# Recognition of a terminal repeat-encoded protein by a minibinder

Target, a terminal repeat-encoded protein or one domain of it: MIYKISKHNYYSRFEYSSYLPDEGFAYIDYVDVILIGVDNPRKRKVITLKADEFNPSDFKVGHKYNIIKILWFEKWEWLQP

Starting binder, 70 residues: GSPFFIFDLSRRRARELIRKAEREFPDEPVARAAIRELRRFLRENGSPPKIIRRGAAGERLAEIIVRLRQ

The binder's first strand pairs with the target's backbone at W72, E74 and W76. Binder side chains surround target W72 and F73, while binder F4 and I52 meet a hydrophobic patch that includes target L49, F59 and W76.

All structures and binding outcomes here are computed, and none has been measured. Each candidate is compared with the parent sequence, the best design up to that point, and its swaps carry forward only where stated.

1. When A62L is applied, contact with the target is predicted to weaken sharply. Binder A62, in the third helix, rests against target F73, whereas the leucine variant has no reliable modelled placement. The space beside that ring probably admits only a small side chain.

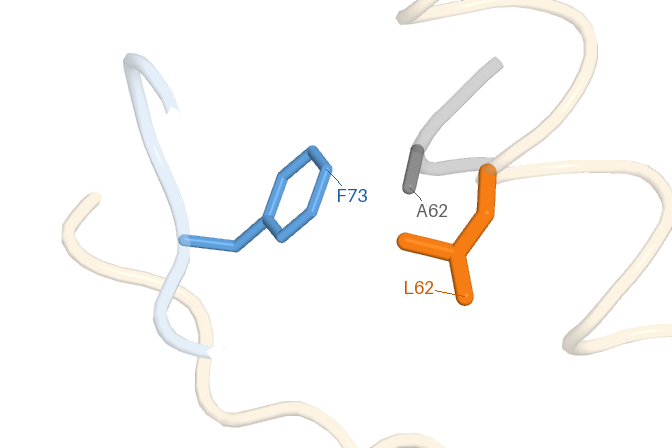
A62L beside target F73, with the old side chain gray, the new one orange and target residues blue. Dashes in these pictures mark polar contacts in a single prediction; some don't hold up in repeat predictions, and the text doesn't count them.

2. Binding after G1E and I6H is predicted to be far weaker. The binder's terminal G1 only grazes target W78 and Q80, but I6 pairs with the backbone of target E74 and leans on W76. The candidate's placement is uncertain. A polar ring in the pairing strand is the likelier cause, although neither swap is tested alone.

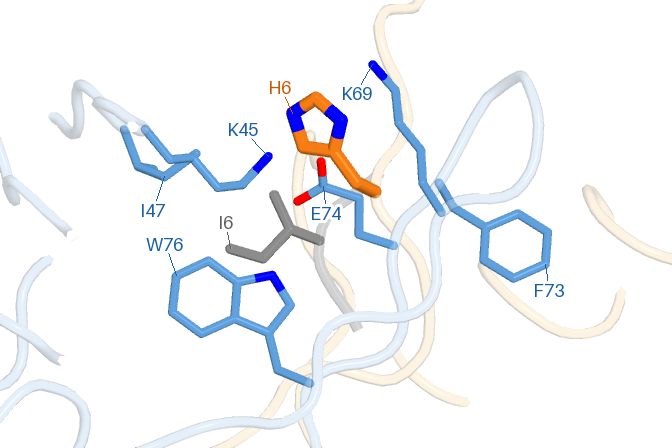
I6H among target I47, F73, E74 and W76.

3. For E44R, the prediction is an improvement on the parent sequence. Binder E44, in a loop, has no lasting target contact, and the arginine lies near target K50. Like charges ordinarily repel, so this contact does not explain the gain. E44R carries forward.

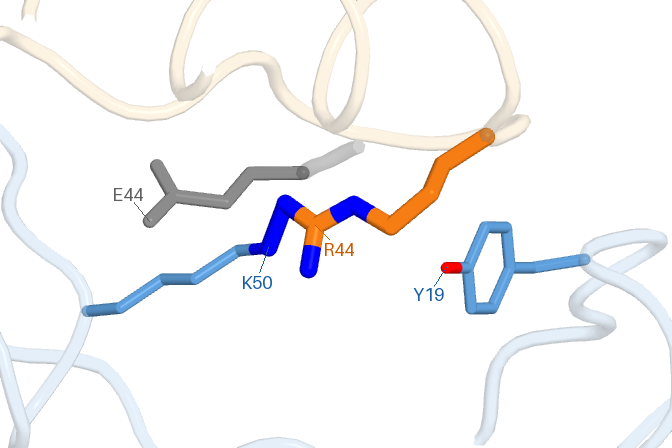
E44R with target Y19 and K50.

4. In the P3W, F4W and P49I candidate, predicted recognition of the target is far poorer. Binder P3 lies against target K75 and E77, F4 nestles among target D58, F59, Y65 and W76, and P49 brushes target E53. No dependable complex emerges after the swaps. The tryptophans may crowd the start of the strand, though losing two loop prolines could also matter.

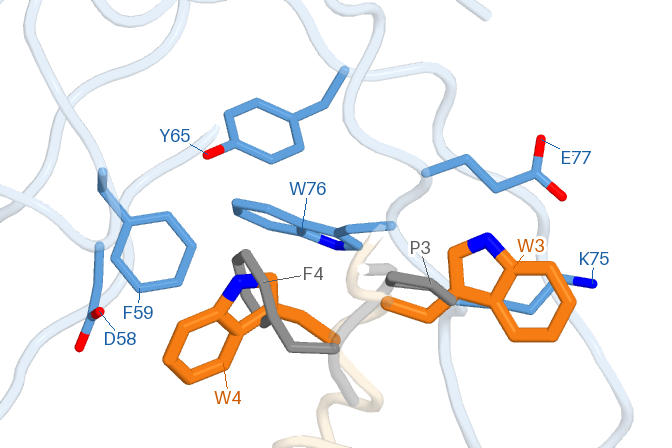
F4W and P3W with target F59, Y65, K75, W76 and E77.

5. Introduced into the parent sequence, D8E, N45A and S47R are expected to loosen binding. The original residues barely reach the target. Their replacements form hydrogen bonds involving backbone atoms, from E8 in the first strand to target W72, and from loop residues A45 and R47 to target K50 and Y30. These added bonds leave the decline unexplained.

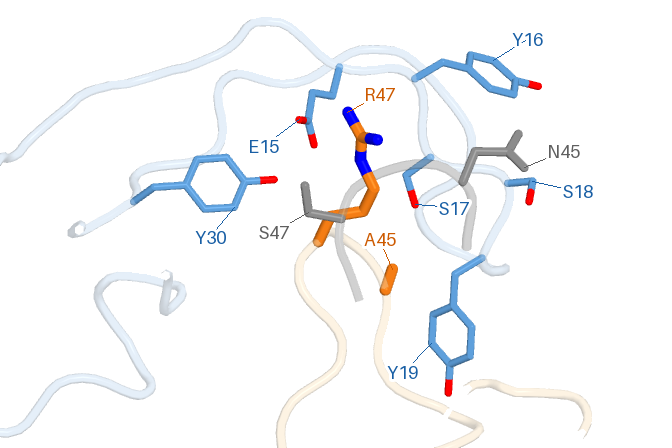
S47R and N45A near target E15, S18 and Y30.

6. When K50A is applied to the binder, modelled contact with the target weakens. This second-strand lysine lies across target I47 and L49 and hydrogen-bonds to the backbone of T48. Alanine retains a bond to T48 but loses the packing, although binder I6 now reaches I47. The lysine's long hydrocarbon stem may be what suits this surface.

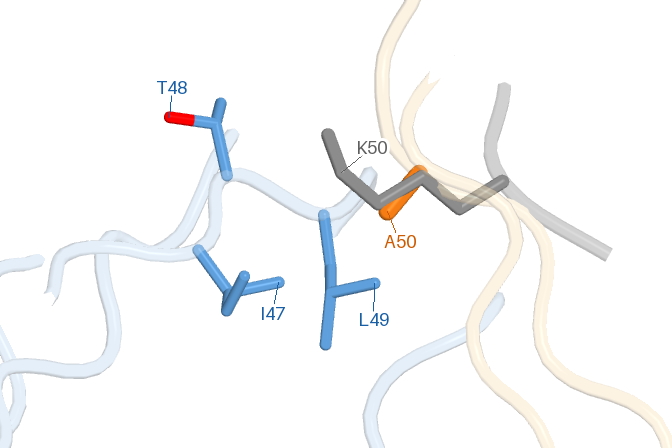
Binder K50A beside target I47, T48 and L49.

7. Binding after R69E is computed to be weaker. Binder R69, near the end of the third helix, covers target L71 and W72. The shorter glutamate reaches only W72, and binder I52 also parts from target L49. In this sequence background, the thinner packing may account for the loss.

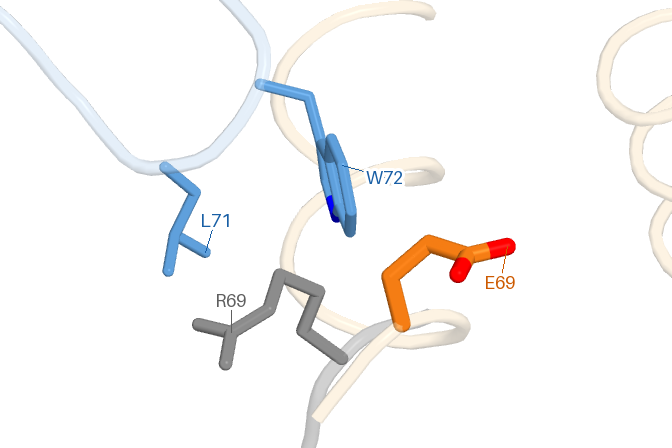
R69E beside target L71 and W72.

8. For F4R, the prediction is a large regression from the parent sequence. Binder F4 sits among target D58, F59, Y65 and W76, while the arginine variant cannot be placed with confidence. Despite the nearby aspartate, this largely aromatic site seems ill suited to a charge.

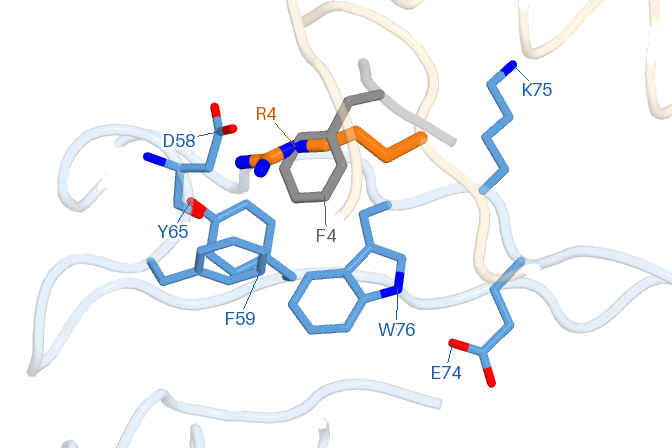
F4R among target D58, F59, Y65 and W76.

9. In the F4L, F41K and N45V candidate, predicted recognition is better. Binder L4 gives up target Y65 but keeps D58, F59 and W76, including the backbone bond. In the second helix, K41 replaces a phenylalanine that had no steady partner and forms a salt bridge with target E53. Where N45 skimmed target S18, V45 settles against a strand surface that includes target E15, S17, F25 and A26. Binder S47 gains a hydrogen bond to target K50, while the binder's own K50 loses its packing. The salt bridge and valine contacts plausibly help, but their shares cannot be separated. All three swaps carry forward.

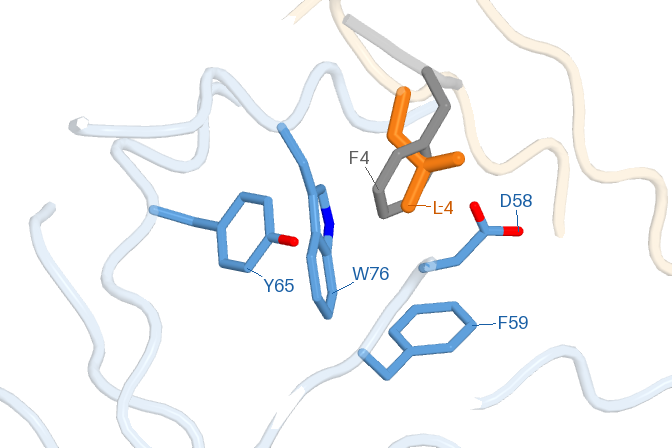
F4L among target D58, F59, Y65 and W76.

10. Built into the parent sequence, F5M and R40E are expected to loosen binding greatly. Binder F5, in the first strand, lies against target F73 and K75, whereas R40 in the second helix hardly meets target E53. The candidate has no trustworthy bound arrangement. Loss of the aromatic ring, a new negative charge near E53, or both could be responsible.

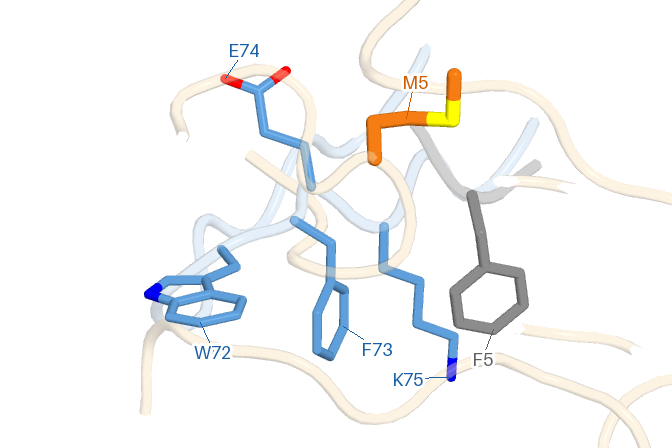
F5M beside target F73 and K75.

11. When E16D, S47T and I52R are applied, contact with the target is predicted to weaken severely. Binder E16 grazes target W72, S47 hydrogen-bonds to target K50, and I52 in the second strand rests on target L49 and F59. The new contacts cannot be assigned reliably. A charge on that hydrophobic pair is a plausible cause, though it is not isolated.

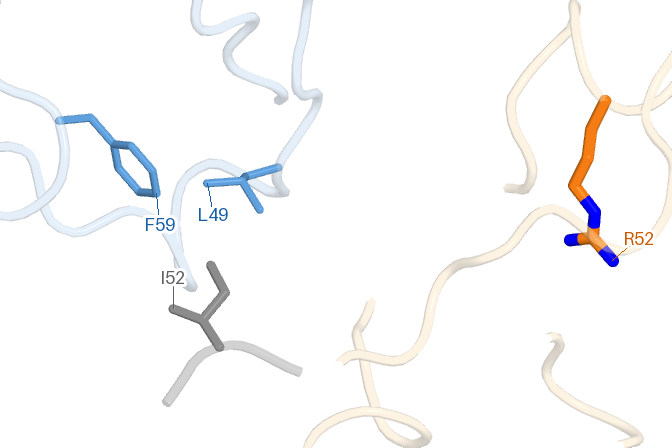
I52R beside target L49 and F59.

12. Binding after V66L and R69E is predicted to be stronger. In the third helix, binder V66 scarcely reaches target F73, but the longer leucine engages target I70 and L71. Position 69 shifts from target W72 to L71. Elsewhere, binder F7 gains target W72, binder F5 leaves F73, and a backbone hydrogen bond from binder V45 replaces S47's bond to target K50. Since R69E alone fares worse in an earlier parent, the leucine probably supplies the benefit, perhaps in concert with E69. Both swaps carry forward.

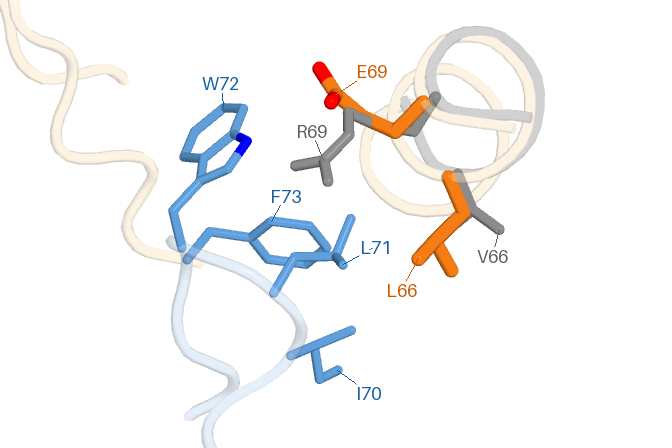
V66L and R69E with target I70, L71, W72 and F73.

13. For R13M and I52Q, the prediction is a steep fall from the parent sequence. Binder R13, in the first helix, lies on target W72, and I52 covers target L49 and F59. The variant finds no convincing placement. Together with candidate 11, this suggests that position 52 needs a nonpolar side chain, although both candidates carry other swaps.

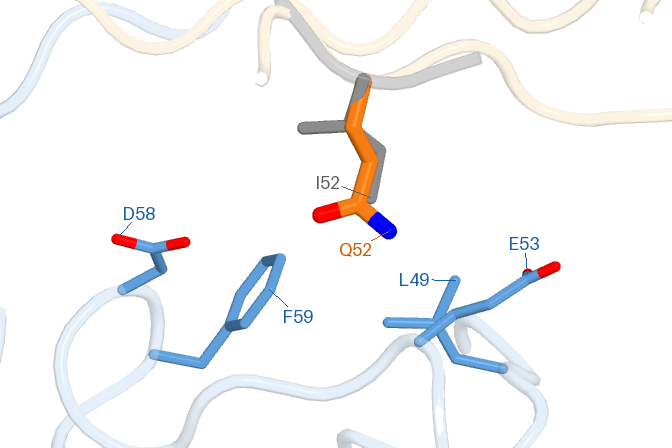
I52Q with target L49, E53, D58 and F59.

14. In the R13Q and V45N candidate, modelled recognition is poorer. Binder Q13 still meets target W72. Binder V45, however, contacts target E15, L20, G24 and I28 and bonds to K50, while asparagine merely brushes target Y16 and S17. Other contacts shift in both directions, but the lost loop packing seems the likeliest cost.

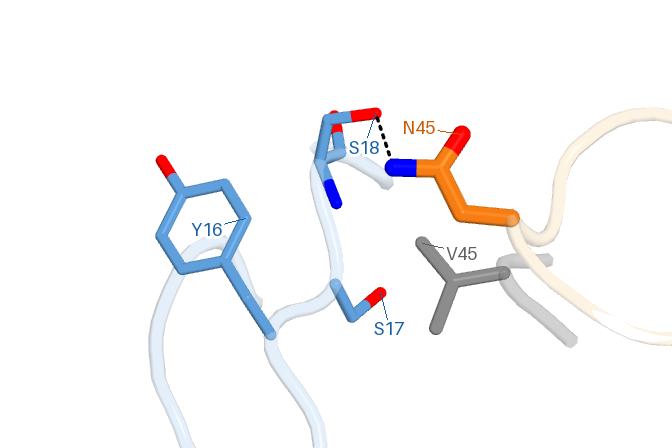
V45N near target Y16, S17 and S18.

15. Placed in the parent sequence, L4H is expected to loosen binding. Histidine keeps the backbone pairing with target W76, hydrogen-bonds to the backbone of target D58 and touches Y65, but it loses leucine's packing against F59 and W76. Binder I52 and L66 also leave target L49 and I70, respectively. The added polar bond apparently cannot repay the lost hydrophobic contact.

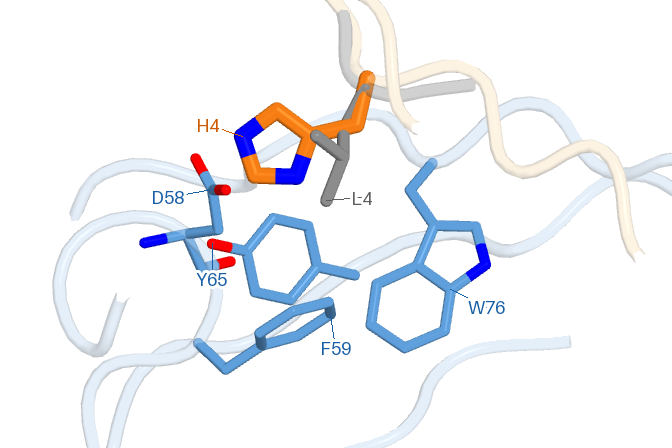
L4H among target D58, F59, Y65 and W76.

16. When R13Q and V45R are applied, predicted contact with the target weakens greatly. Binder Q13 now only skims target W72. Binder R45 keeps the backbone bond to target K50 but trades valine's broad packing for target S17, and binder S47 loses its bond to target Y30. Candidate 14 shares R13Q, so arginine appears less suitable than asparagine at position 45, perhaps because of its length and charge.

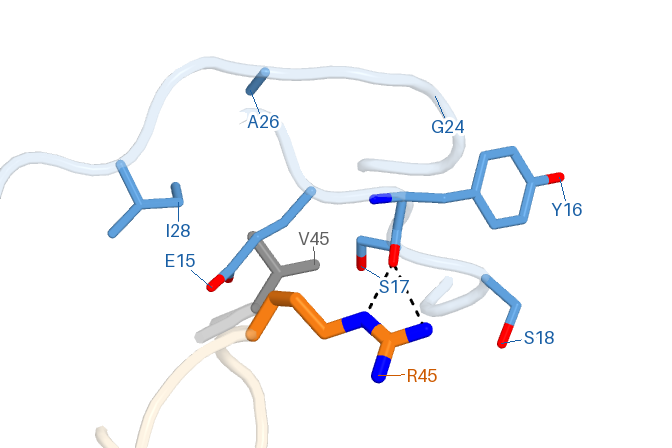
V45R near target E15, S17, G24 and I28.

Candidate 12 is the best design overall and is predicted to bind far better than the start. It carries F4L, F41K, E44R, N45V, V66L and R69E.

Final binder: GSPLFIFDLSRRRARELIRKAEREFPDEPVARAAIRELRRKLRRVGSPPKIIRRGAAGERLAEIILRLEQ

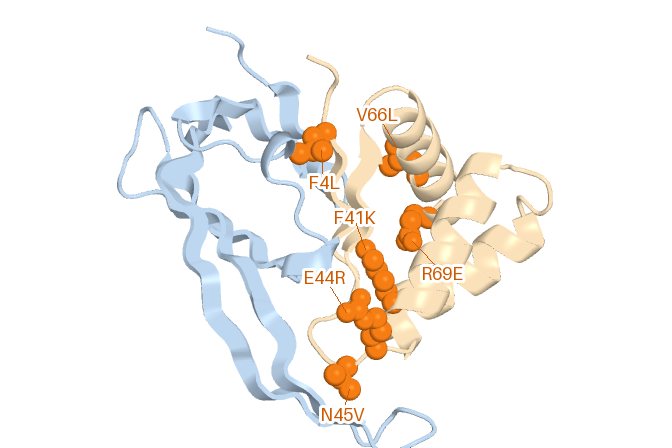
The final complex, with the target pale blue, the binder pale orange and side chains that differ from the start as orange spheres.

The predictions favor a binder that pairs a strand with target E74 and W76 and surrounds it with well-fitted nonpolar contacts. Binder position 4 suits leucine or phenylalanine against target F59 and W76. Nearby, binder I52 and the stem of K50 cover target L49, with the lysine also reaching I47. In the third helix, the favored arrangement is a small alanine at 62 against target F73 and a leucine at 66 reaching target I70 and L71. Binder F7, L9 and R13 enclose target W72.

Around the end of the second helix, the predictions favor a compact hydrophobic residue at 45 and positive charges at 41 and 44, which pair with target E53 and D52 in the final model. They disfavor bulk at 62, histidine or arginine at 4, alanine at 50, and E69 without its accompanying swaps. Combined swaps also argue, less directly, against polar or charged residues at 45 and 52. Extra hydrogen bonds alone do not ensure better predicted binding at this site.